Mutations in a nanobody designed against a SUI1 domain-containing protein

Target, a SUI1 domain-containing protein from leotiomyceta: MSIENLKSFDPFAEADDDTGDIKKVENHIHIRIQQRNGRKSLTTVTGLPAKFDPGKILTFFRKEFACNGNKVNDEKAGEVIQLQGDQRKKVLDFLVDKKSGLGLNPDNITVHGA

Starting nanobody (VHH): QVQLQESGGGLVQAGGSLRLSCAASGTISSINMMGWYRQAPGKQREWVAGITIDGLEFYADFVKGRFTISRDNAKNTVFLQMNSLKPEDTAVYYCNRIGLGDDGRRLPWGKGTQVTVSS

Backbone model:
């Protein structure tokens, strides 16, 4: 899947110049795991940059990770992608992969433990 | 304040192996992601690998299965096992948290450890 097909709109997506210690965080992405009694874990992804279409990303995740998934709107976190199972590694790998993924900076991503 | 000391670098021929260590002077057991970065002369520091508090490992594309990160939270130590080293891996290697803390800052950077891979 081409990375361009995942973008929705980007009139002012500027990466700040790299200063080595800059804390420029346009969006901070959180990848969390929820353990559920008697059910598979849920992986949640919040904070995706607005230039990416959460629906298209969800479709990609469901297909490529062979898992169920859903998109919900949270009043505080905005669009939340939910994936069945512990998909944290696959999600992070996709977000940071420069060739086959979004090429995002890992410094803007937090993967939470269980 | 936590201080970081990297060690284990050296001169090695292509195809060789090194094991890097990062000792912290304070607890790092609450830091969600610790990792390794590298900086070659004239280049920006780039991410190499990361490991979550519960042991999930993540690697930059150029690693291609050659490196293994680990952490020992009880000993406040992070490691990087580097196998099948290439001349392109020559750099100073640093450890730190991945991302920023609640105070908006990284841990203070250590001096790093030089890895030199000869052909």
């Amino acid at each position: 899947m081409s990375i361009e097909n995942l973008k929705s709109f980007d009139p002012f997506a500027e990466a700040d110049d790299d200063t080595g210690d800059i804390k420029k965080v346009e969006n901070h992405i959180h990848i969390r795991i929820q353990q559920r009694n008697g059910r598979k874990s849920l992986t949640t992804v919040t904070g995706l940059p607005a230039k990416f279409d959460p629906g298209k990303i969800l479709t990609f995740f469901r297909k490529e990770f062979a898992c169920n998934g859903n998109k919900v709107n949270d009043e505080k976190a905005g669009e939340v992608i939910q994936l069945q199972g512990d998909q944290r590694k696959k999600v992070l790998d996709f977000l940071v992969d420069k060739k086959s993924g979004l090429g995002l900076n890992p410094d803007n991503i937090t993967v939470h433990g269980a | 304040q936590v201080q970081l000391q990297e060690s284990g670098g050296g001169l090695v021929q292509a195809g060789g192996s090194l094991r890097l260590s990062c000792a912290a002077s304070g607890t790092i057991s609450s830091i969600n992601m610790m990792g390794w970065y590298r900086q070659a002369p004239g280049k920006q520091r780039e991410w190499v690998a990361g490991i979550t508090i519960d042991g999930l490992e993540f690697y930059a594309d150029f690693v291609k299965g050659r490196f293994t990160i680990s952490r020992d939270n009880a000993k406040n130590t992070v490691f990087l096992q580097m196998n099948s080293l290439k001349p392109e891996d020559t750099a100073v290697y640093y450890c730190n948290r991945i991302g920023l803390g609640d105070d908006g800052r990284r841990l203070p950077w250590g001096k790093g450890t030089q890895v030199t891979v000869s052909s």

The target site comprises a helix bearing R88, K89, L92 and V96, a loop running from D97 to D107, and a strand, I109 to V111, followed by G113 and A114. The binder meets it with all three CDRs and several framework residues. Both chains are numbered sequentially, without an antibody scheme, and all mutations are in the binder.

All structures and outcomes come from comparing predicted complexes, and none is measured. Each variant is made from and compared with the reference, the best design so far.

Variant 1 combines M33G in CDR1 with L56Q in CDR2. M33 rests on target T110 and V111, and L56 on target R88. Computed binding goes down sharply, and no reliable complex is predicted. Both mutations remove hydrophobic surface, so either could be responsible.

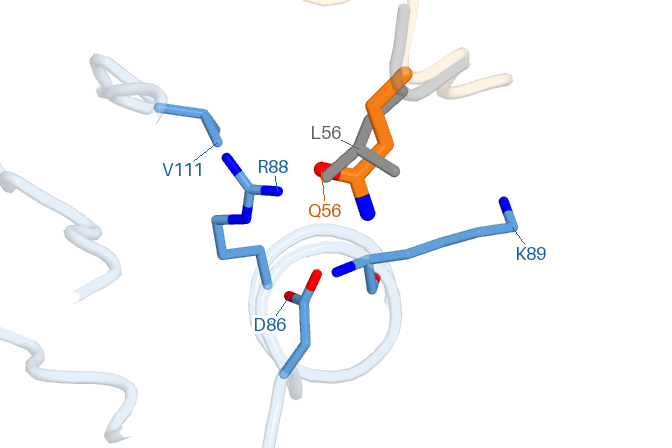
L56Q near target D86, R88, K89 and V111, with the old side chain gray, the new one orange and target residues blue. Dashes in these pictures mark polar contacts in a single prediction; a bond that most other predictions lack is treated as absent in the text.

Variant 2 carries M33T, G104E and R106H. M33 lies on the target strand, while in CDR3, G104 has no stable partner and R106 forms a salt bridge with target D107. Computed binding goes down, leaving the binder's placement uncertain. Threonine's shorter reach and histidine's usual lack of charge may both contribute.

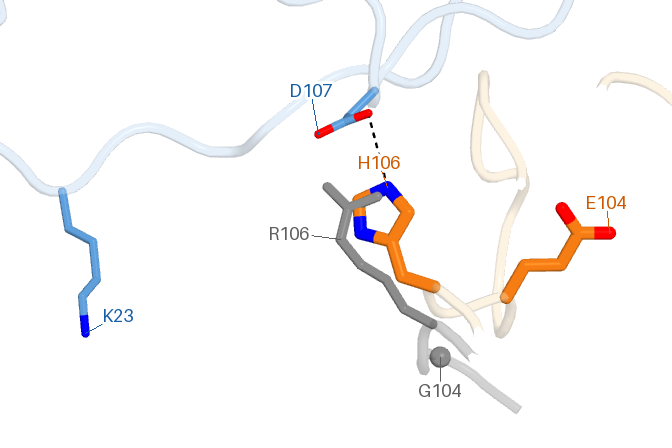
R106H and G104E with target K23 and D107.

Variant 3 changes only the leucine against target R88, through L56E. Computed binding goes down steeply, with no dependable binding geometry. Although glutamate could in principle pair with arginine, this position appears to need nonpolar contact with the arginine's hydrocarbon stem.

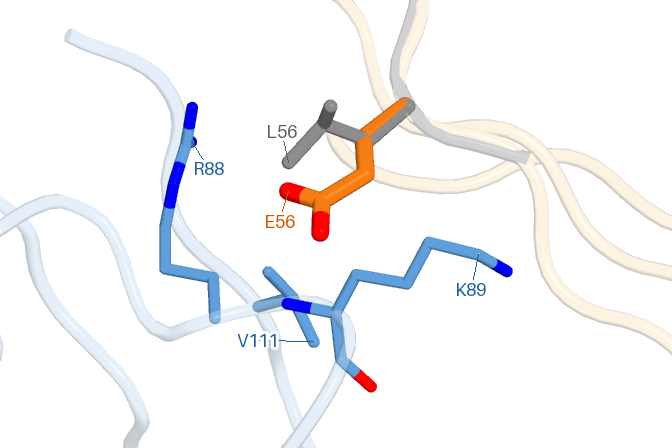
L56E, overlaid on the reference pose, with target R88, K89 and V111.

Variant 4 introduces I53F, L56Y and I98N, where the original residues graze target G113, lean on target R88 and cover target P106, respectively. Computed binding goes down. The new contacts are uncertain, but aromatic bulk in CDR2 or a polar group facing the proline could be unfavorable.

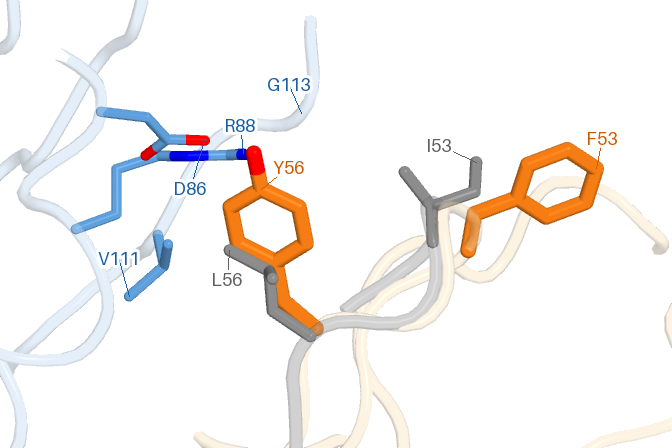
L56Y and I53F, overlaid on the reference pose, with target D86, R88, V111 and G113.

Variant 5 pairs I53V with Y59F in CDR2. I53 only brushes target G113, and Y59 has no persistent contact. Computed binding goes up, and both mutations enter the reference. The binder shifts on the target, but neither new residue makes a lasting contact, so direct interactions do not explain the gain.

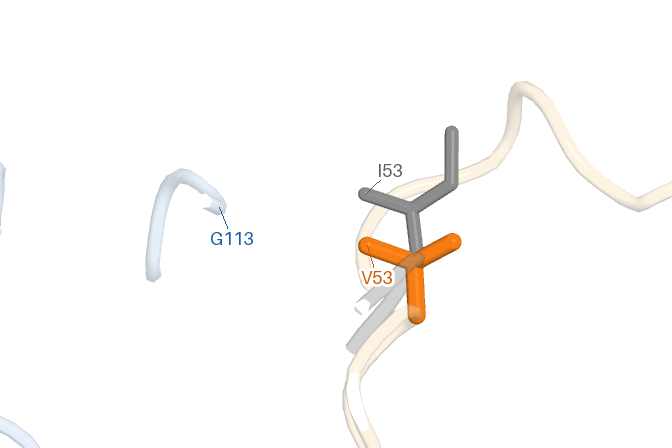
I53V with target G113.

Variant 6 combines L56E with G99R. In the reference, L56 lies against target R88 and K89, and G99 in CDR3 hydrogen-bonds through its backbone to target D107. Computed binding goes down heavily, and no credible complex emerges. L56E was damaging alone, so the effect of the arginine cannot be judged.

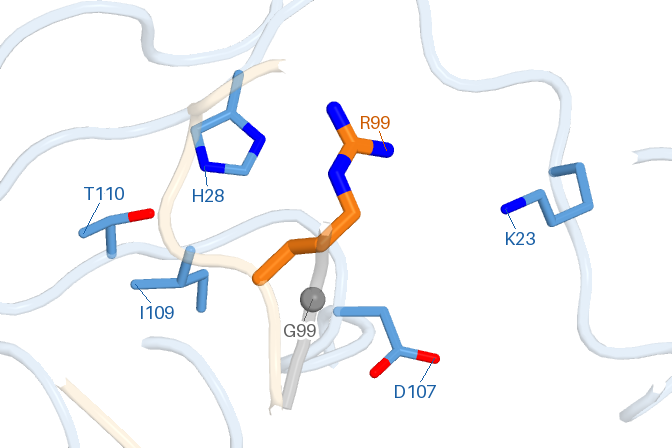
G99R, overlaid on the reference pose, with target K23, H28, D107, I109 and T110.

Variant 7 makes G101S at a CDR3 position with no regular target partner. Computed binding goes down. The serine also finds no partner, and binder F58 gains contact with target K89, neither of which accounts for the loss.

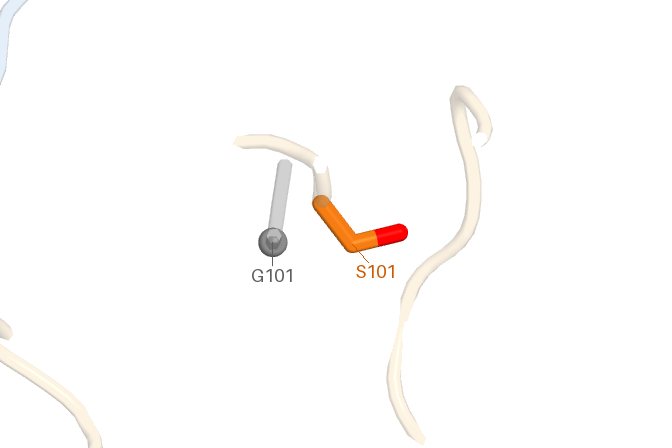
G101S, with no target residue close enough to draw.

Variant 8 carries D54Y and R105Q. D54 in CDR2 forms a salt bridge with target R88, whereas R105 in CDR3 has no sustained contact. Computed binding goes down by a large margin. Y54 settles against target H112 and G113, binder N32 hydrogen-bonds to the backbone of target V111, and binder D61 touches target D97. These additions probably fail to replace the salt bridge, though R105Q may also matter.

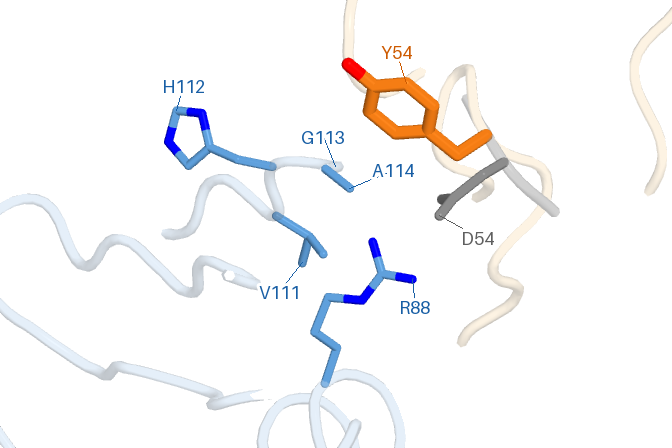
D54Y with target R88, V111, H112, G113 and A114.

In variant 9, N32Y replaces a CDR1 residue touching target T110, and D54H replaces the partner of target R88. Computed binding goes down sharply, and the binder cannot be placed reliably. Losing the negative charge is again a plausible cause, as is the added bulk at position 32.

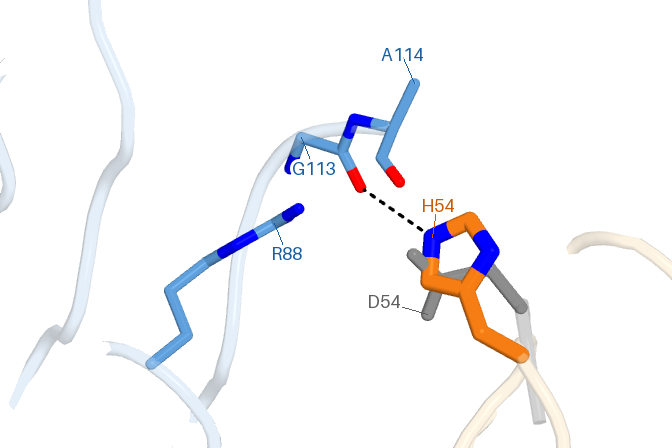
D54H with target R88, G113 and A114.

Variant 10 alters the same asparagine against target T110, through N32M alone. Computed binding goes up, and the mutation is kept. M32 itself holds no stable contact, but the binder repositions. Its F58 reaches target V96, its G99 trades the bond to target D107 for a backbone-to-backbone hydrogen bond with target P106, and its L100 forms another with target D107. The benefit therefore seems indirect, arising from a better seating of CDR2 and CDR3.

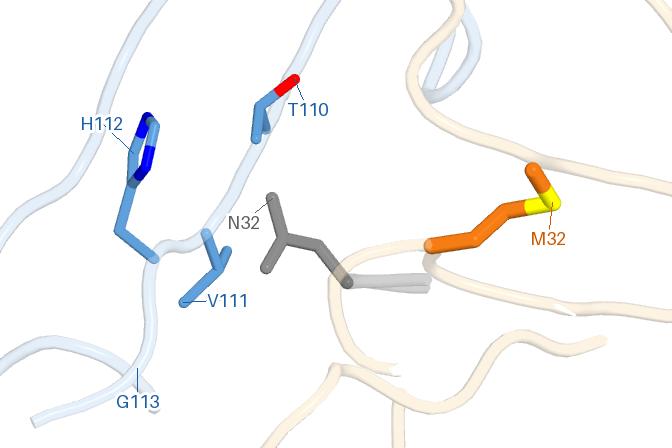
N32M with target T110, V111, H112 and G113.

Variant 11 brings I98P and G101R into CDR3. I98 covers target P106, and the G101 backbone now hydrogen-bonds to target H28. Computed binding goes down steeply. In a shifted complex, P98 meets target I109 and R101 has no steady partner. Despite some new contacts elsewhere, binder W47 and F58 both leave target V96, and binder D61 loses its bond to the backbone of target K98. A reshaped CDR3 may pull the binder off this hydrophobic patch.

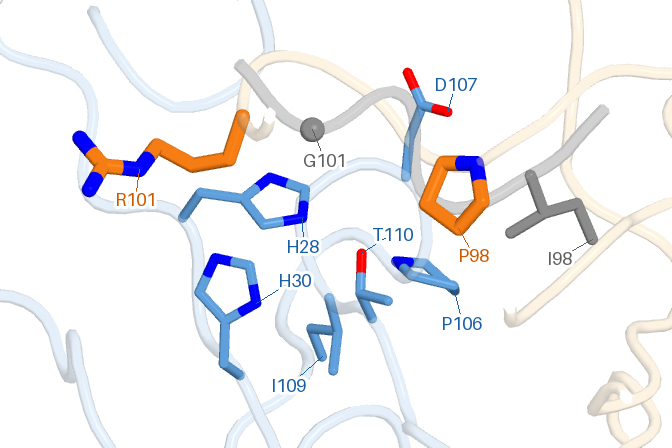
I98P and G101R with target H28, H30, P106, D107, I109 and T110.

Variant 12 combines L56I, G101Q and D102E. L56 rests on target R88 and K89, G101 bonds to target H28, and D102 skims that histidine. Computed binding goes up, making this the reference. I56 keeps both helix contacts, Q101 and E102 have no lasting partners, and binder G99 loses its bond to target P106. Isoleucine preserves the aliphatic character of position 56, but the contacts do not reveal which mutation helps.

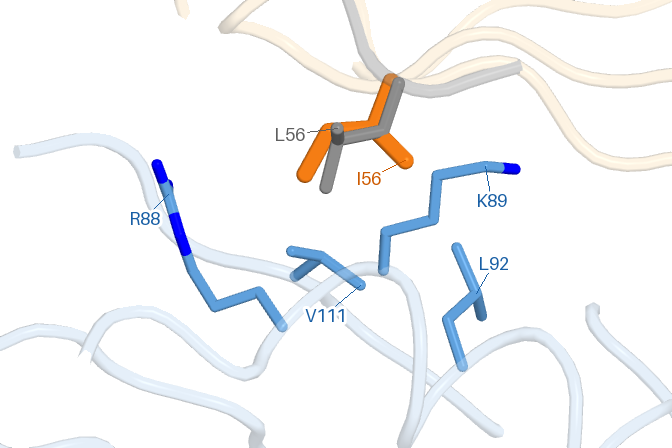
L56I with target R88, K89, L92 and V111, the earlier binder overlaid on the variant's pose.

Variant 13 makes I98L, G99S and R106V. I98 sits on target P106, while G99 lightly touches target D107 and R106 pairs with its charge. Computed binding goes down greatly, with no trustworthy arrangement of the chains. Valine cannot keep the salt bridge, although any of the three mutations could disturb the fit to this loop.

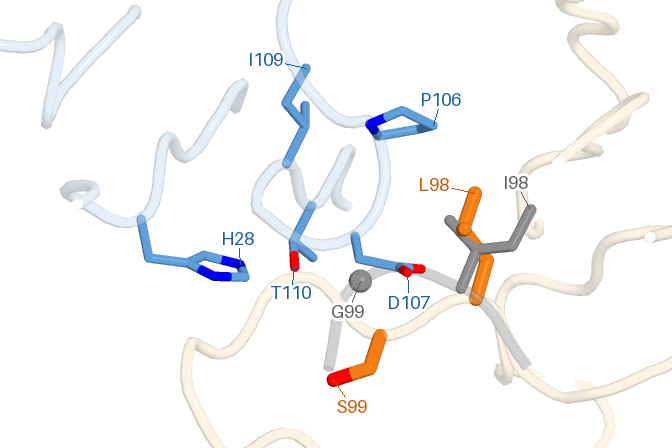
G99S and I98L, overlaid on the reference pose, with target H28, P106, D107, I109 and T110.

Variant 14 carries F58Y, G99L and G104F. F58 lies against target L92 and V96, G99 grazes target D107, and G104 has no regular contact. Computed binding goes down sharply, and the geometry is unresolved. A hydroxyl may suit the hydrophobic patch poorly, or CDR3 may not accommodate large residues in place of its glycines.

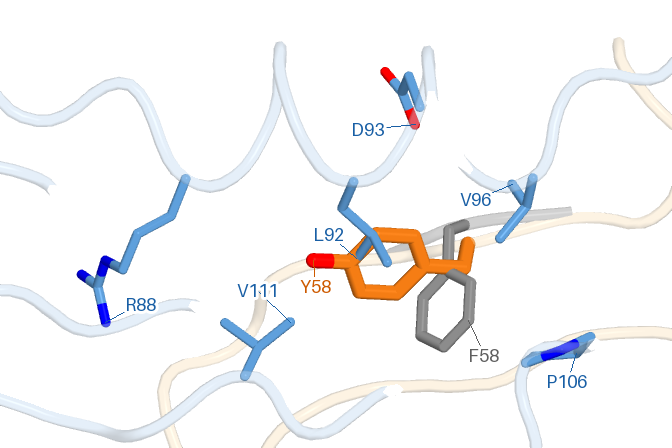
F58Y, overlaid on the reference pose, with target R88, L92, D93, V96, P106 and V111.

Variant 15 pairs M33S with Q101G. M33 covers target T110 and V111, and Q101 has no stable partner. Computed binding goes down by a wide margin. S33 scarcely reaches target V111, and G101 only brushes target H28, D107 and T110. Because earlier references carried G101, lost methionine packing is the likelier cause, though it is not isolated.

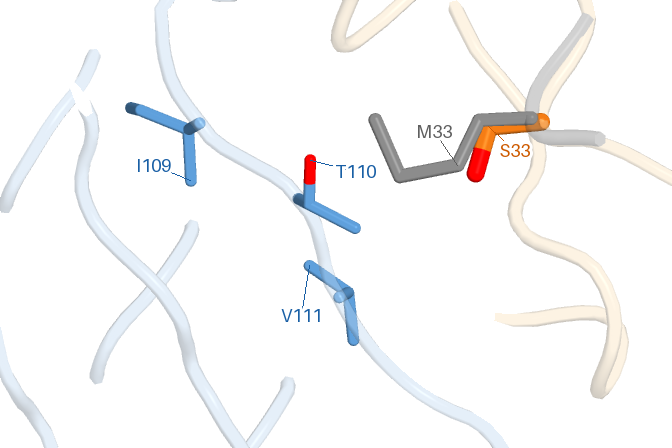
M33S with target I109, T110 and V111.

Variant 16 introduces I98K, at the contact with target P106, and G104S, at a position without a steady partner. Computed binding goes down heavily, and no convincing complex forms. A charged side chain plausibly fits the nonpolar proline ring poorly, though losing the glycine may contribute.

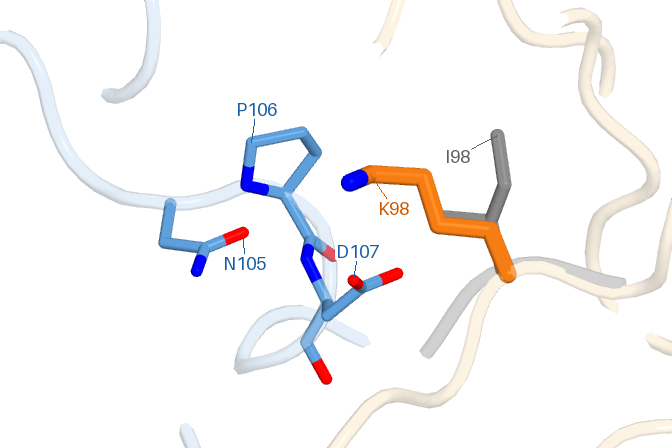
I98K, overlaid on the reference pose, with target N105, P106 and D107.

In variant 17, G104P and R105N replace two CDR3 residues that do not consistently touch the target. Computed binding goes down. Their replacements do not engage it either, so the contacts offer no explanation, although proline could restrict the loop's shape.

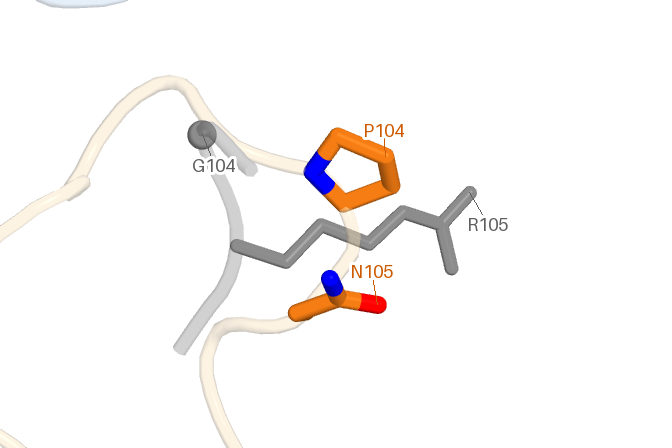
G104P and R105N, the earlier binder overlaid on the variant's pose, with no target residue close enough to draw.

Variant 18 makes D54E. Besides its salt bridge with target R88, D54 now touches target G113 and hydrogen-bonds to the backbone of target A114. Computed binding goes down. Glutamate retains all three interactions, so the cause is not evident, but its extra methylene may fit less comfortably.

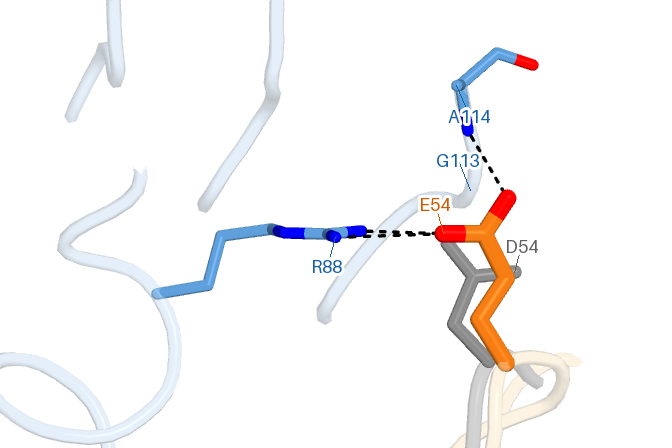
D54E with target R88, G113 and A114.

The best design overall is variant 12, whose computed binding is far above that of the starting nanobody. It carries N32M, I53V, L56I, Y59F, G101Q and D102E.

Final sequence: QVQLQESGGGLVQAGGSLRLSCAASGTISSIMMMGWYRQAPGKQREWVAGITVDGIEFFADFVKGRFTISRDNAKNTVFLQMNSLKPEDTAVYYCNRIGLQEDGRRLPWGKGTQVTVSS

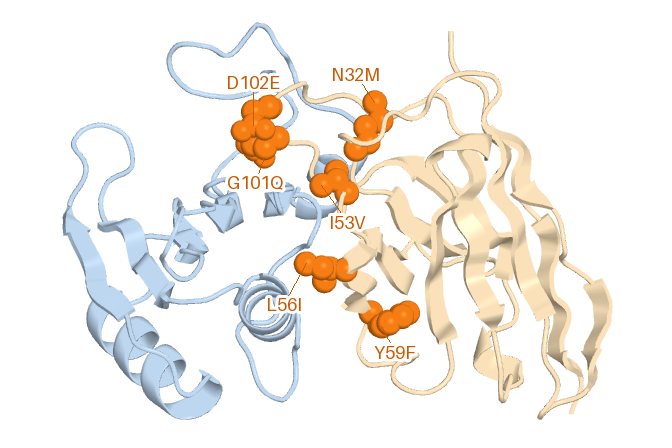
The final complex, with the target pale blue, the binder pale orange and side chains that differ from the start as orange spheres.

For this target, the predictions favor a hydrophobic center bordered by polar contacts. In the center, the binder's long M33 covers target T110 and V111, with binder T52 alongside. Its aromatic W47 and F58 together cover target L92, V96 and P106, its aliphatic I98 also meets target P106, and isoleucine or leucine at position 56 lies along target R88 and K89.

At the border, the predictions favor aspartate over glutamate at binder position 54, facing target R88, and binder R106 and Y37 as partners for target D107. In the final framework, binder K64 pairs with target D97, and binder D61 bonds to the backbone of target K98 and K99, despite lying near the like charge of target D97.

Glutamate at binder position 56 is the clearest thing to avoid. Variants with several mutations also argue, less directly, against shortening M33, removing the charge of D54 or R106, and replacing I98, G99 or G104 in the binder. The predicted gains come with conservative or peripheral mutations that preserve the chemistry of the main contacts.